The target is a class IV aminotransferase from Calidithermus, possibly a single domain of it: MTRINGEPVGTPLPESLWHGFFVFTTLRLEAGEPLWLPEHLERLRRHARALGIAFPGFGALEREVEHYRRSRAGLLLRLAVAPEGYASSAPKPG

The starting binder is a nanobody, numbered sequentially along its chain: EVQLVESGGGLVQAGGSLRLSCAASGFTISNNEFTWYRQAPGKEREWVAAITSSGSTFYADSVKGRFTISRDNSKNTVYLQMNSLKPEDTAVYYCNVGIILSPTSSEEYWGQGTQVTVSS

Modelled complex:
């Protein structure tokens, strides 16, 4: 499942998101709890700022995490930030 | 003109408390996220705490349980309440705002800092 700029993706992903620079972090959700969330968000912000990429805010990314936290134990959630926006995705459970 | 002015720093004994203020001008803070950073002499700047526009808070592990970030939109001000202060908390504290213009555009502003010194 993938979301871009807070919206579920029902159409092909924007090509610009995949062709530019981006930074990402992968965090673990255990029983719906995001492990080390503050550290992940701050690291992501620091890396985005170092590359001159607009950071969408802790609030925007927290809302993405909240969307996924209800779904599955042991989930790995990827958050990405790029000049064209931000994205969240989770692999299918194994 | 966007400005951030920190105040409330000073000298305090270990175990004491201080409350820092970050007064914002040139914009209304209600839709913005604020972060406190600190920098001790000879060390890299360290993230301390953040607060979202909705009031969600995030803390560095070294300050959890002792520091509280808060906001008062009616006073256009963000606060950092610092309790149980330790000599290791000695630093210049900086306020930072991220002004989000769109999902793909934002601006960042810093205050000039306020000194906190914790004596043993």
């Amino acid at each position: 499942m993938t979301r871009i700029n807070g919206e579920p993706v029902g159409t092909p992903l924007p090509e610009s998101l995949w062709h530019g620079f981006f930074v990402f972090t992968t965090l673990r959700l255990e029983a719906g709890e995001p492990l080390w969330l503050p550290e992940h968000l701050e690291r992501l912000r620091r890396h985005a700022r170092a590359l001159g990429i607009a950071f969408p805010g802790f609030g925007a990314l927290e809302r993405e995490v909240e969307h996924y936290r209800r779904s599955r134990a042991g989930l790995l959630l990827r958050l990405a930030v790029a000049p064209e926006g931000y994205a969240s995705s989770a692999p299918k459970p194994g | 003109e966007v400005q951030l002015v920190e105040s409330g720093g000073g000298l305090v004994q270990a175990g004491g408390s201080l409350r820092l203020s970050c007064a914002a001008s040139g914009f209304t803070i209600s839709n913005n996220e604020f972060t406190w950073y600190r920098q001790a002499p000879g060390k890299e700047r360290e993230w301390v705490a953040a607060i979202t526009s909705s009031g969600s808070t995030f803390y560095a592990d070294s300050v959890k349980g002792r520091f509280t970030i808060s906001r008062d939109n009616s006073k256009n001000t963000v606060y950092l309440q610092m309790n149980s202060l330790k000599p290791e908390d000695t630093a210049v504290y900086y306020c930072n705002v991220g002004i989000i213009l769109s999902p793909t555009s934002s601006e960042e502003y810093w205050g000039q800092g306020t000194q906190v010194t914790v004596s043993s």

All structures and binding effects here are model predictions, not experimental findings.

## Mutant 1: Thr35Phe

The binder's Thr35, in CDR1, hydrogen-bonds to the target's Arg45 and lies against it. With Thr35Phe installed, the binder is predicted to be far inferior. No reliable complex emerges, probably because the ring needs more room and cannot replace the hydroxyl's bond.

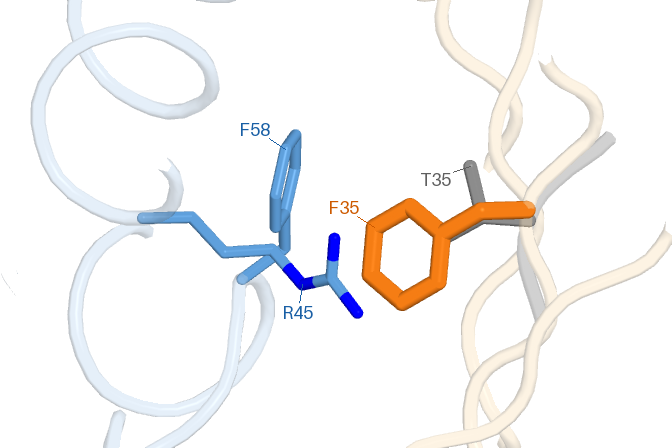
Thr35Phe beside target Arg45 and Phe58, with the old side chain gray, the new one orange and target residues blue. Each close-up shows one of several predicted models, with close polar atoms joined by dashes; the text counts only contacts that most of the models share.

## Mutant 2: Glu33Asp + Asn96Pro

Glu33 in CDR1 rests on target Gly57 and Phe58 and hydrogen-bonds to the backbone of target Phe58 and Gly59. Asn96 in CDR3 hydrogen-bonds to target Arg49. Together, the swaps badly hurt predicted binding, leaving the placement uncertain. Aspartate may fall short of that backbone, while proline lacks a polar side chain and may distort the base of CDR3. Either could be responsible.

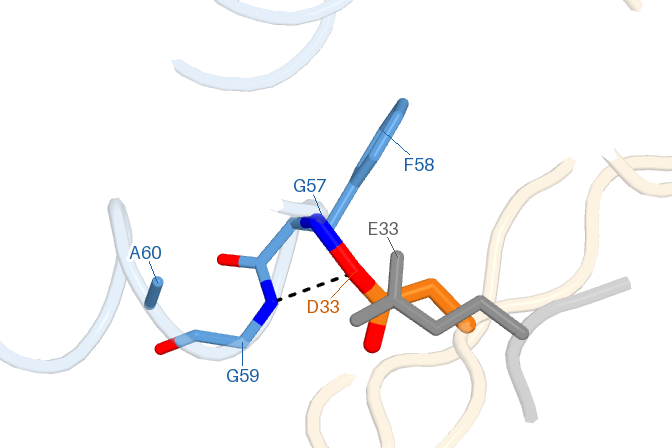
Glu33Asp near target Gly57, Phe58, Gly59 and Ala60.

## Mutant 3: Phe34Met

Phe34 in CDR1 has no lasting contact with the target. The Phe34Met mutant is expected to associate less readily than the running best. Methionine makes no steady contact either, but binder Phe58 loses target Leu37 and Thr104 loses target Glu84, while binder Trp47 gains target Phe58. This position usually faces a nanobody's core, so the ring may support the binding loops from within.

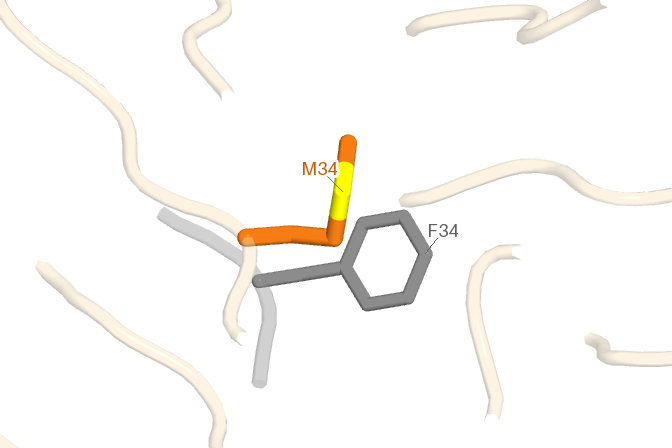
Phe34Met, with no target residue near enough to draw.

## Mutant 4: Thr52Gln

Thr52 in CDR2 sits against target Phe58 and Gly59. With Thr52Gln, predicted binding deteriorates sharply, and no convincing pose forms. Glycine lets the binder come very close to the target's backbone, which likely leaves too little space for glutamine.

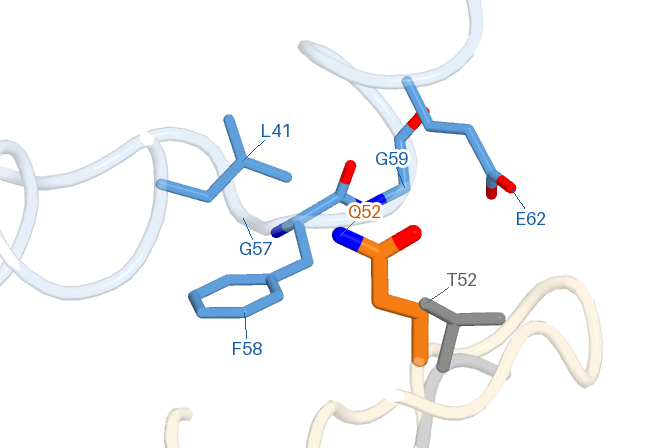
Thr52Gln laid onto the earlier pose, near target Leu41, Gly57, Phe58, Gly59 and Glu62.

## Mutant 5: Phe58Val + Ser106Met

The binder's Phe58, in CDR2, nestles among target Leu37, Pro38, Leu41, Phe58 and Glu62. Ser106 in CDR3 grazes target Ala54 and Phe55. With both swaps installed, the binder is modelled as much weaker and cannot be placed with confidence. Valine probably underfills the largely hydrophobic patch, although the methionine may share the blame.

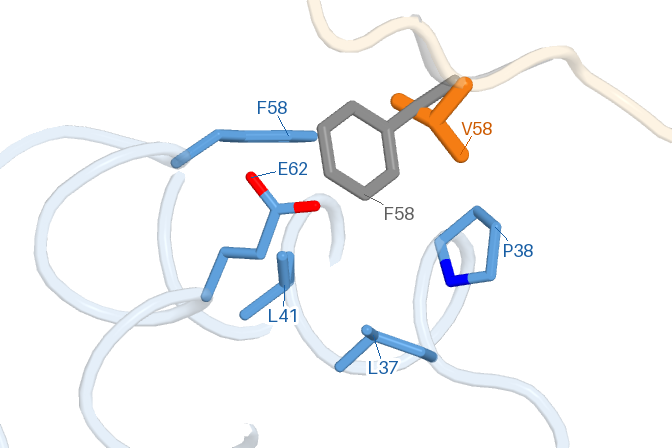
Phe58Val laid onto the earlier pose, among target Leu37, Pro38, Leu41, Phe58 and Glu62.

## Mutant 6: Asn96Arg

Asn96Arg replaces the amide that hydrogen-bonds to target Arg49. It greatly hurts predicted binding, and the complex becomes uncertain. A long, positive side chain next to target Arg45 and Arg49 would plausibly bring both crowding and repulsion.

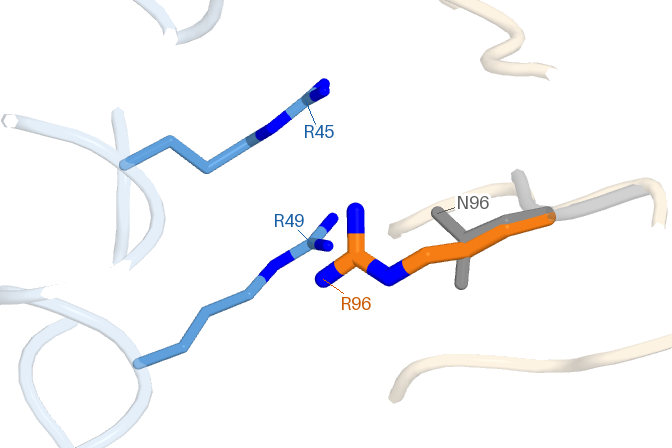
Asn96Arg laid onto the earlier pose, beside target Arg45 and Arg49.

## Mutant 7: Ile100Thr

Ile100 in CDR3 leans on target Pro56. The Ile100Thr mutant is predicted to associate more readily and becomes the running best. Threonine only brushes target Phe55 and Pro56, while the binder's framework Tyr37 gains contact with target Glu42. A smaller, polar residue may let the binder settle differently, but the contacts offer no firm explanation.

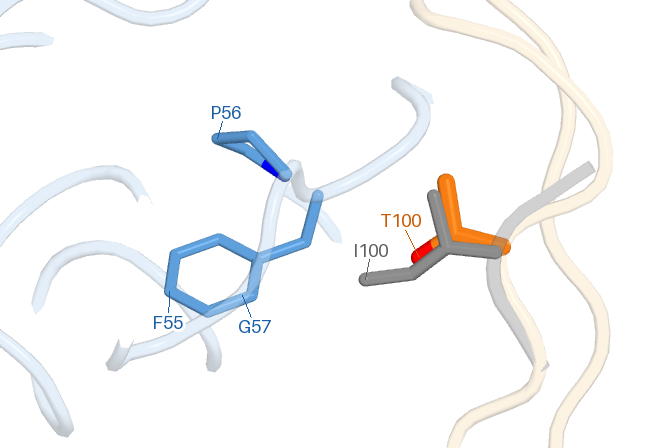
Ile100Thr beside target Phe55, Pro56 and Gly57.

## Mutant 8: Ile99Arg + Thr100Ile

Ile99 in CDR3 has no steady target contact, and Thr100 skims target Phe55 and Pro56. With this pair, predicted binding holds about steady, so the running best stays. Arg99 finds no lasting partner, Ile100 presses on target Pro56 and Gly57, and binder Asn96 picks up a hydrogen bond to target Arg49. The arginine might offset the return to isoleucine, or both effects may be small.

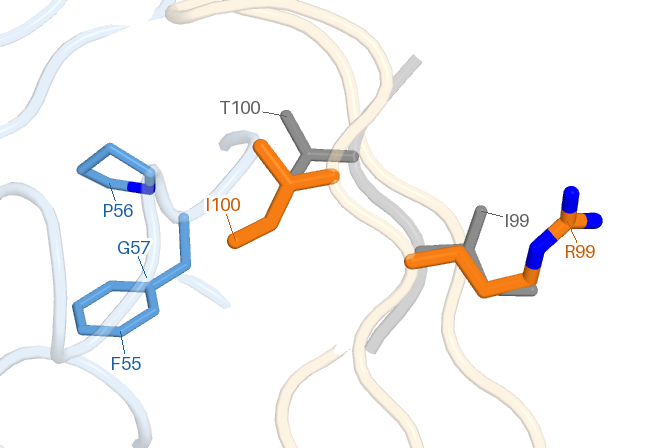
Ile99Arg + Thr100Ile near target Phe55, Pro56 and Gly57.

## Mutant 9: Phe34Met

Phe34, which has no stable contact with the target, is now swapped in the Thr100 background. With Phe34Met installed, the binder is predicted to be far inferior.

Met34 stays off the target, yet the interface shifts. Binder Glu33 gains a salt bridge to target Arg45 but loses its bond to the target's Gly59 backbone, and Tyr37 loses its bond to target Arg49. Binder Trp47 meets target Phe58, and Asp61 trades an unfavorable approach to target Glu39 for contact with target Trp36. Again, the ring seems to act indirectly by positioning its neighbors.

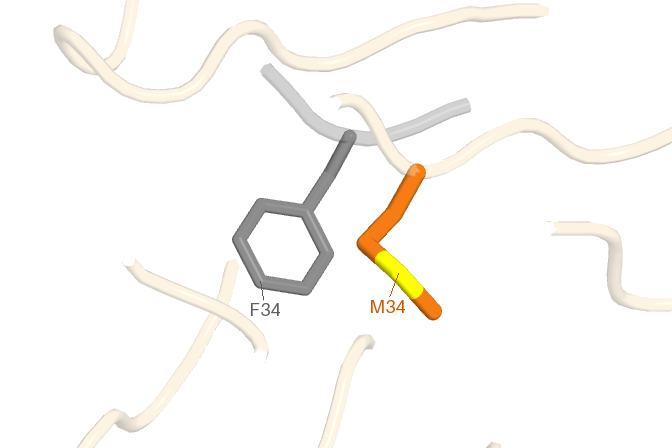
Phe34Met in the Thr100 background, with no target residue close enough to show.

## Mutant 10: Ser56Tyr + Ser106Asp

Ser56 in CDR2 hydrogen-bonds to target Glu62, and Ser106 lightly touches target Ala54 and Phe55. These swaps severely hurt predicted binding, and no dependable pose remains. Tyrosine may be too long to preserve serine's bond, and aspartate may be poorly suited to nonpolar neighbors. Their effects cannot be separated.

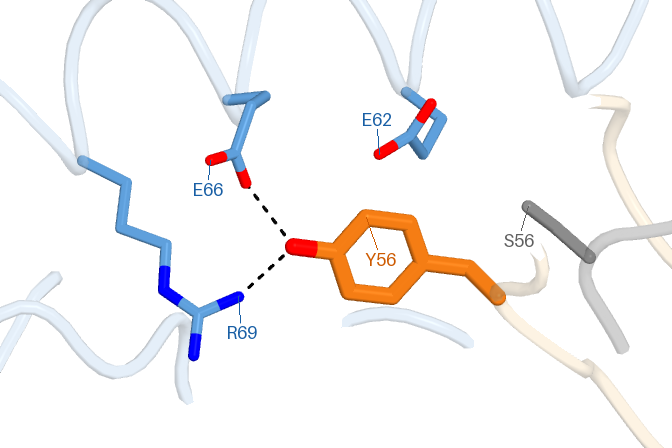
Ser56Tyr near target Glu62, Glu66 and Arg69.

## Mutant 11: Ser56His

Ser56His alone replaces the hydroxyl bonded to target Glu62. The mutant is expected to associate far less readily than the running best, and its placement is unresolved. Histidine can donate a hydrogen bond, so size or geometry is the likelier problem.

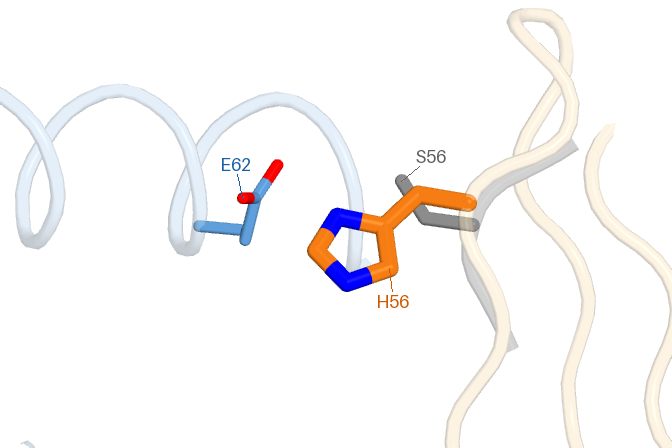
Ser56His beside target Glu62.

## Mutant 12: Phe58Tyr + Tyr59Arg

Binder Phe58 covers the target patch around Leu37, Leu41 and Phe58, while neighboring Tyr59 just reaches target Pro38. With both swapped, predicted binding deteriorates steeply and no trustworthy complex forms. The added hydroxyl may disturb the hydrophobic fit, or arginine may unsettle CDR2.

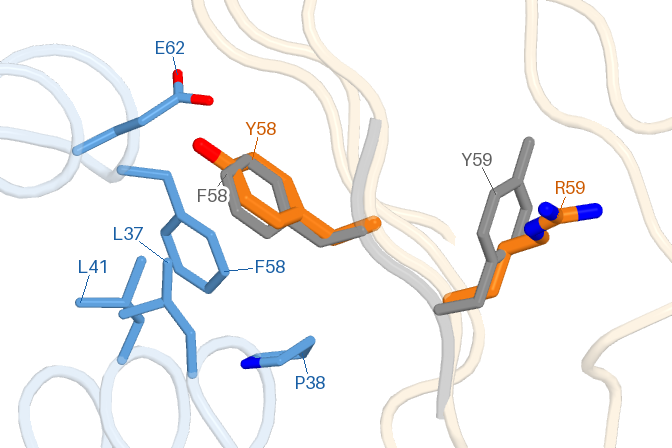
Phe58Tyr + Tyr59Arg laid onto the earlier pose, near target Leu37, Pro38, Leu41, Phe58 and Glu62.

## Mutant 13: Thr100Ile + Thr104Pro

In CDR3, Thr100 brushes target Phe55 and Pro56, and Thr104 rests on target Glu84. With these swaps installed, the binder is computed to be inferior. Ile100 keeps only the same glancing contact. Pro104 lies against target Pro83 and makes a backbone-to-backbone hydrogen bond with target Ala54, while binder Asn96 bonds to target Arg49. These gains do not explain the decline, which could reflect a constrained loop or the loss of Thr100.

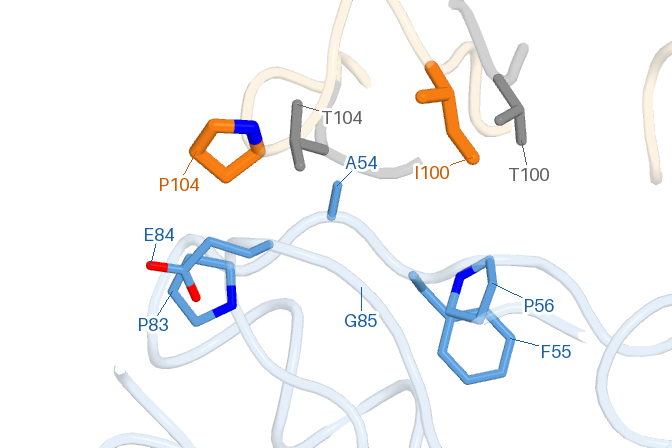
Thr100Ile + Thr104Pro near target Ala54, Phe55, Pro56, Pro83, Glu84 and Gly85.

## Mutant 14: Thr104Gly + Ser106Asp

Thr104 contacts target Glu84, and Ser106 sits at the edge of target Ala54 and Phe55. The pair hurts predicted binding greatly, leaving no well-defined pose. Glycine removes a side chain and may loosen the loop, while aspartate adds negative charge to a loop near target Glu84. Ser106Asp has accompanied a large drop before, but is not tested alone.

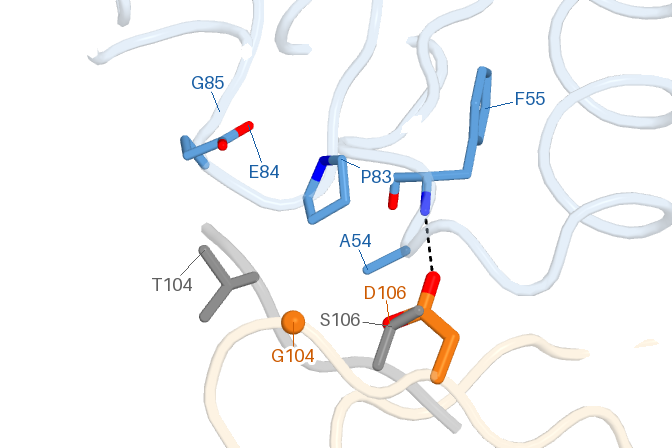
Thr104Gly + Ser106Asp near target Ala54, Phe55, Pro83, Glu84 and Gly85.

## Mutant 15: Ser56Arg

Ser56Arg puts a positive charge where serine hydrogen-bonds to target Glu62. The mutant is predicted to associate much less readily, with no settled placement. A salt bridge is chemically possible, but taken with histidine and tyrosine, this result suggests the site needs a short side chain.

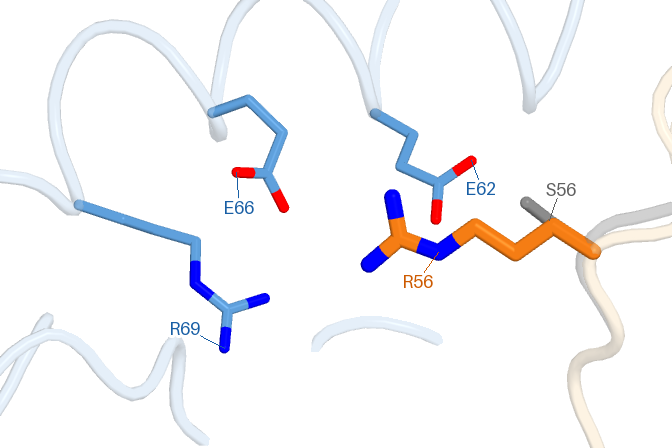
Ser56Arg laid onto the earlier pose, near target Glu62, Glu66 and Arg69.

## Mutant 16: Gly98Leu + Leu101Tyr

Neither Gly98 nor Leu101, both in CDR3, contacts the target consistently. With this pair, predicted binding improves, and the mutant becomes the running best.

Leu98 lightly touches target Arg45, Phe55, Pro56 and Gly57, while Tyr101 has no steady partner. Target Arg45 gains a hydrogen bond from binder Asn96 and a salt bridge with Glu108, and binder Trp47 meets target Phe58. In exchange, binder Thr35 no longer lies against target Arg45, and Tyr37 lets go of target Glu42. Leucine may fill a gap and steady the loop, though neither swap can be credited alone.

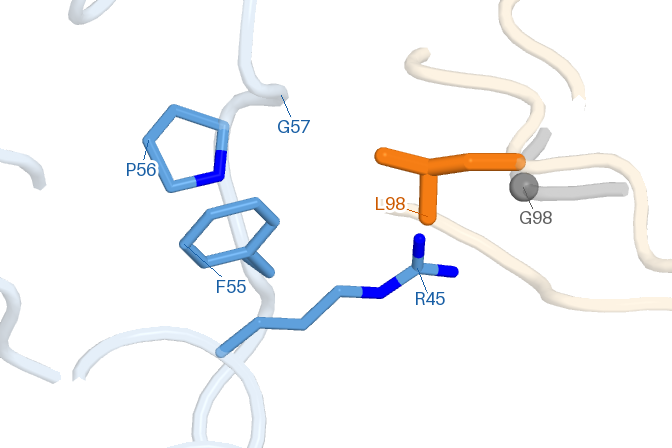
Gly98Leu near target Arg45, Phe55, Pro56 and Gly57.

## Mutant 17: Phe58Tyr

Binder Phe58, which contacts target Leu37, Pro38, Leu41, Phe58 and Glu62, is now swapped by itself. With Phe58Tyr installed, the binder is expected to be inferior. Tyrosine keeps target Pro38 and Phe58 and hydrogen-bonds to target Glu62, but loses target Leu37 and Leu41. The polar bond apparently does not repay the lost hydrophobic contact.

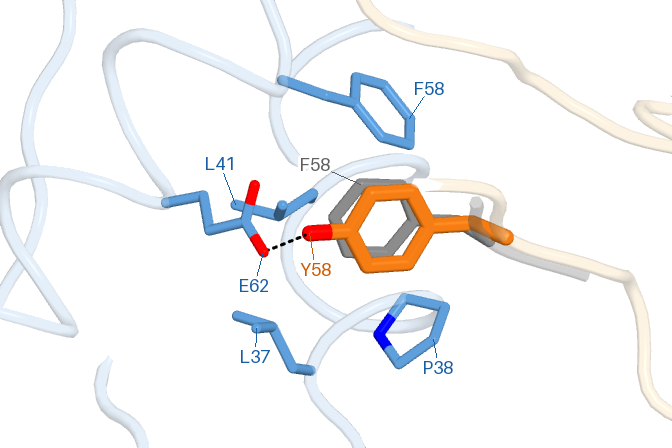
Phe58Tyr among target Leu37, Pro38, Leu41, Phe58 and Glu62.

## Mutant 18: Ile99Arg + Thr100Ile

This pair returns in the Leu98 and Tyr101 background, replacing Ile99, which has no lasting contact, and Thr100, which grazes target Phe55 and Pro56. It leaves predicted binding essentially unchanged and is not carried forward. Arg99 again finds no steady partner, and Ile100 rests on target Pro56. Closer contact there seems to bring no net benefit.

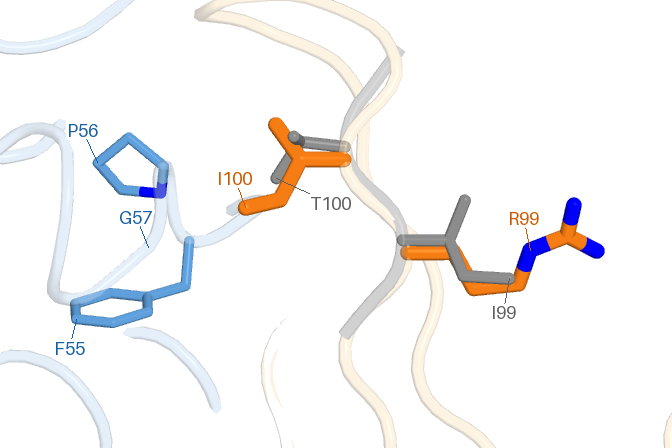
Ile99Arg + Thr100Ile in the Leu98 and Tyr101 background, near target Phe55, Pro56 and Gly57.

## What the target wants

The best design overall is mutant 16, carrying Gly98Leu + Ile100Thr + Leu101Tyr: EVQLVESGGGLVQAGGSLRLSCAASGFTISNNEFTWYRQAPGKEREWVAAITSSGSTFYADSVKGRFTISRDNSKNTVYLQMNSLKPEDTAVYYCNVLITYSPTSSEEYWGQGTQVTVSS

It is predicted to bind better than the starting nanobody, with moderate confidence in the modelled interface.

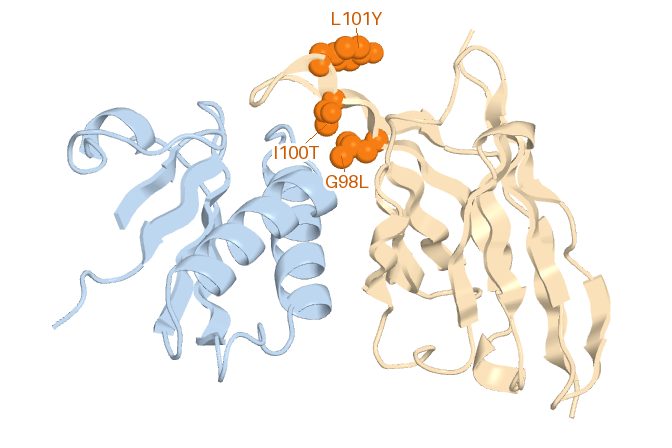
The final complex, with the target pale blue, the binder pale orange and the side chains that differ from the start as orange spheres.

The predictions favor a hydrophobic center around the target's Phe58, enclosed by binder Glu33, Trp47, Ala50, Thr52 and Phe58. Binder position 58 does best as phenylalanine, which also reaches target Leu37 and Leu41. Nearby, the models favor Glu33 bonding to the target's backbone, a compact Thr52 against target Gly59, and a short Ser56 bonding to target Glu62.

Target Arg45 and Arg49 are best met by polar or acidic partners: binder Thr35 and Asn96 bond to the former, Tyr37 to the latter, and Glu108 forms salt bridges with both. CDR3 offers the most room for change, with Leu98 and Tyr101 favored together and Thr100 a context-dependent gain. In the final model, binder Pro103 contacts target Asn5 and Tyr86, Thr104 rests on target Glu84, and Ser106 bonds to the backbone of target Phe55.

The predictions argue against bulk at binder positions 35, 52 and 56, arginine at 96, tyrosine at 58, and methionine in place of Phe34. Swaps at 33, 59, 104 and 106 warrant caution, though they fare poorly only in pairs and are untested alone.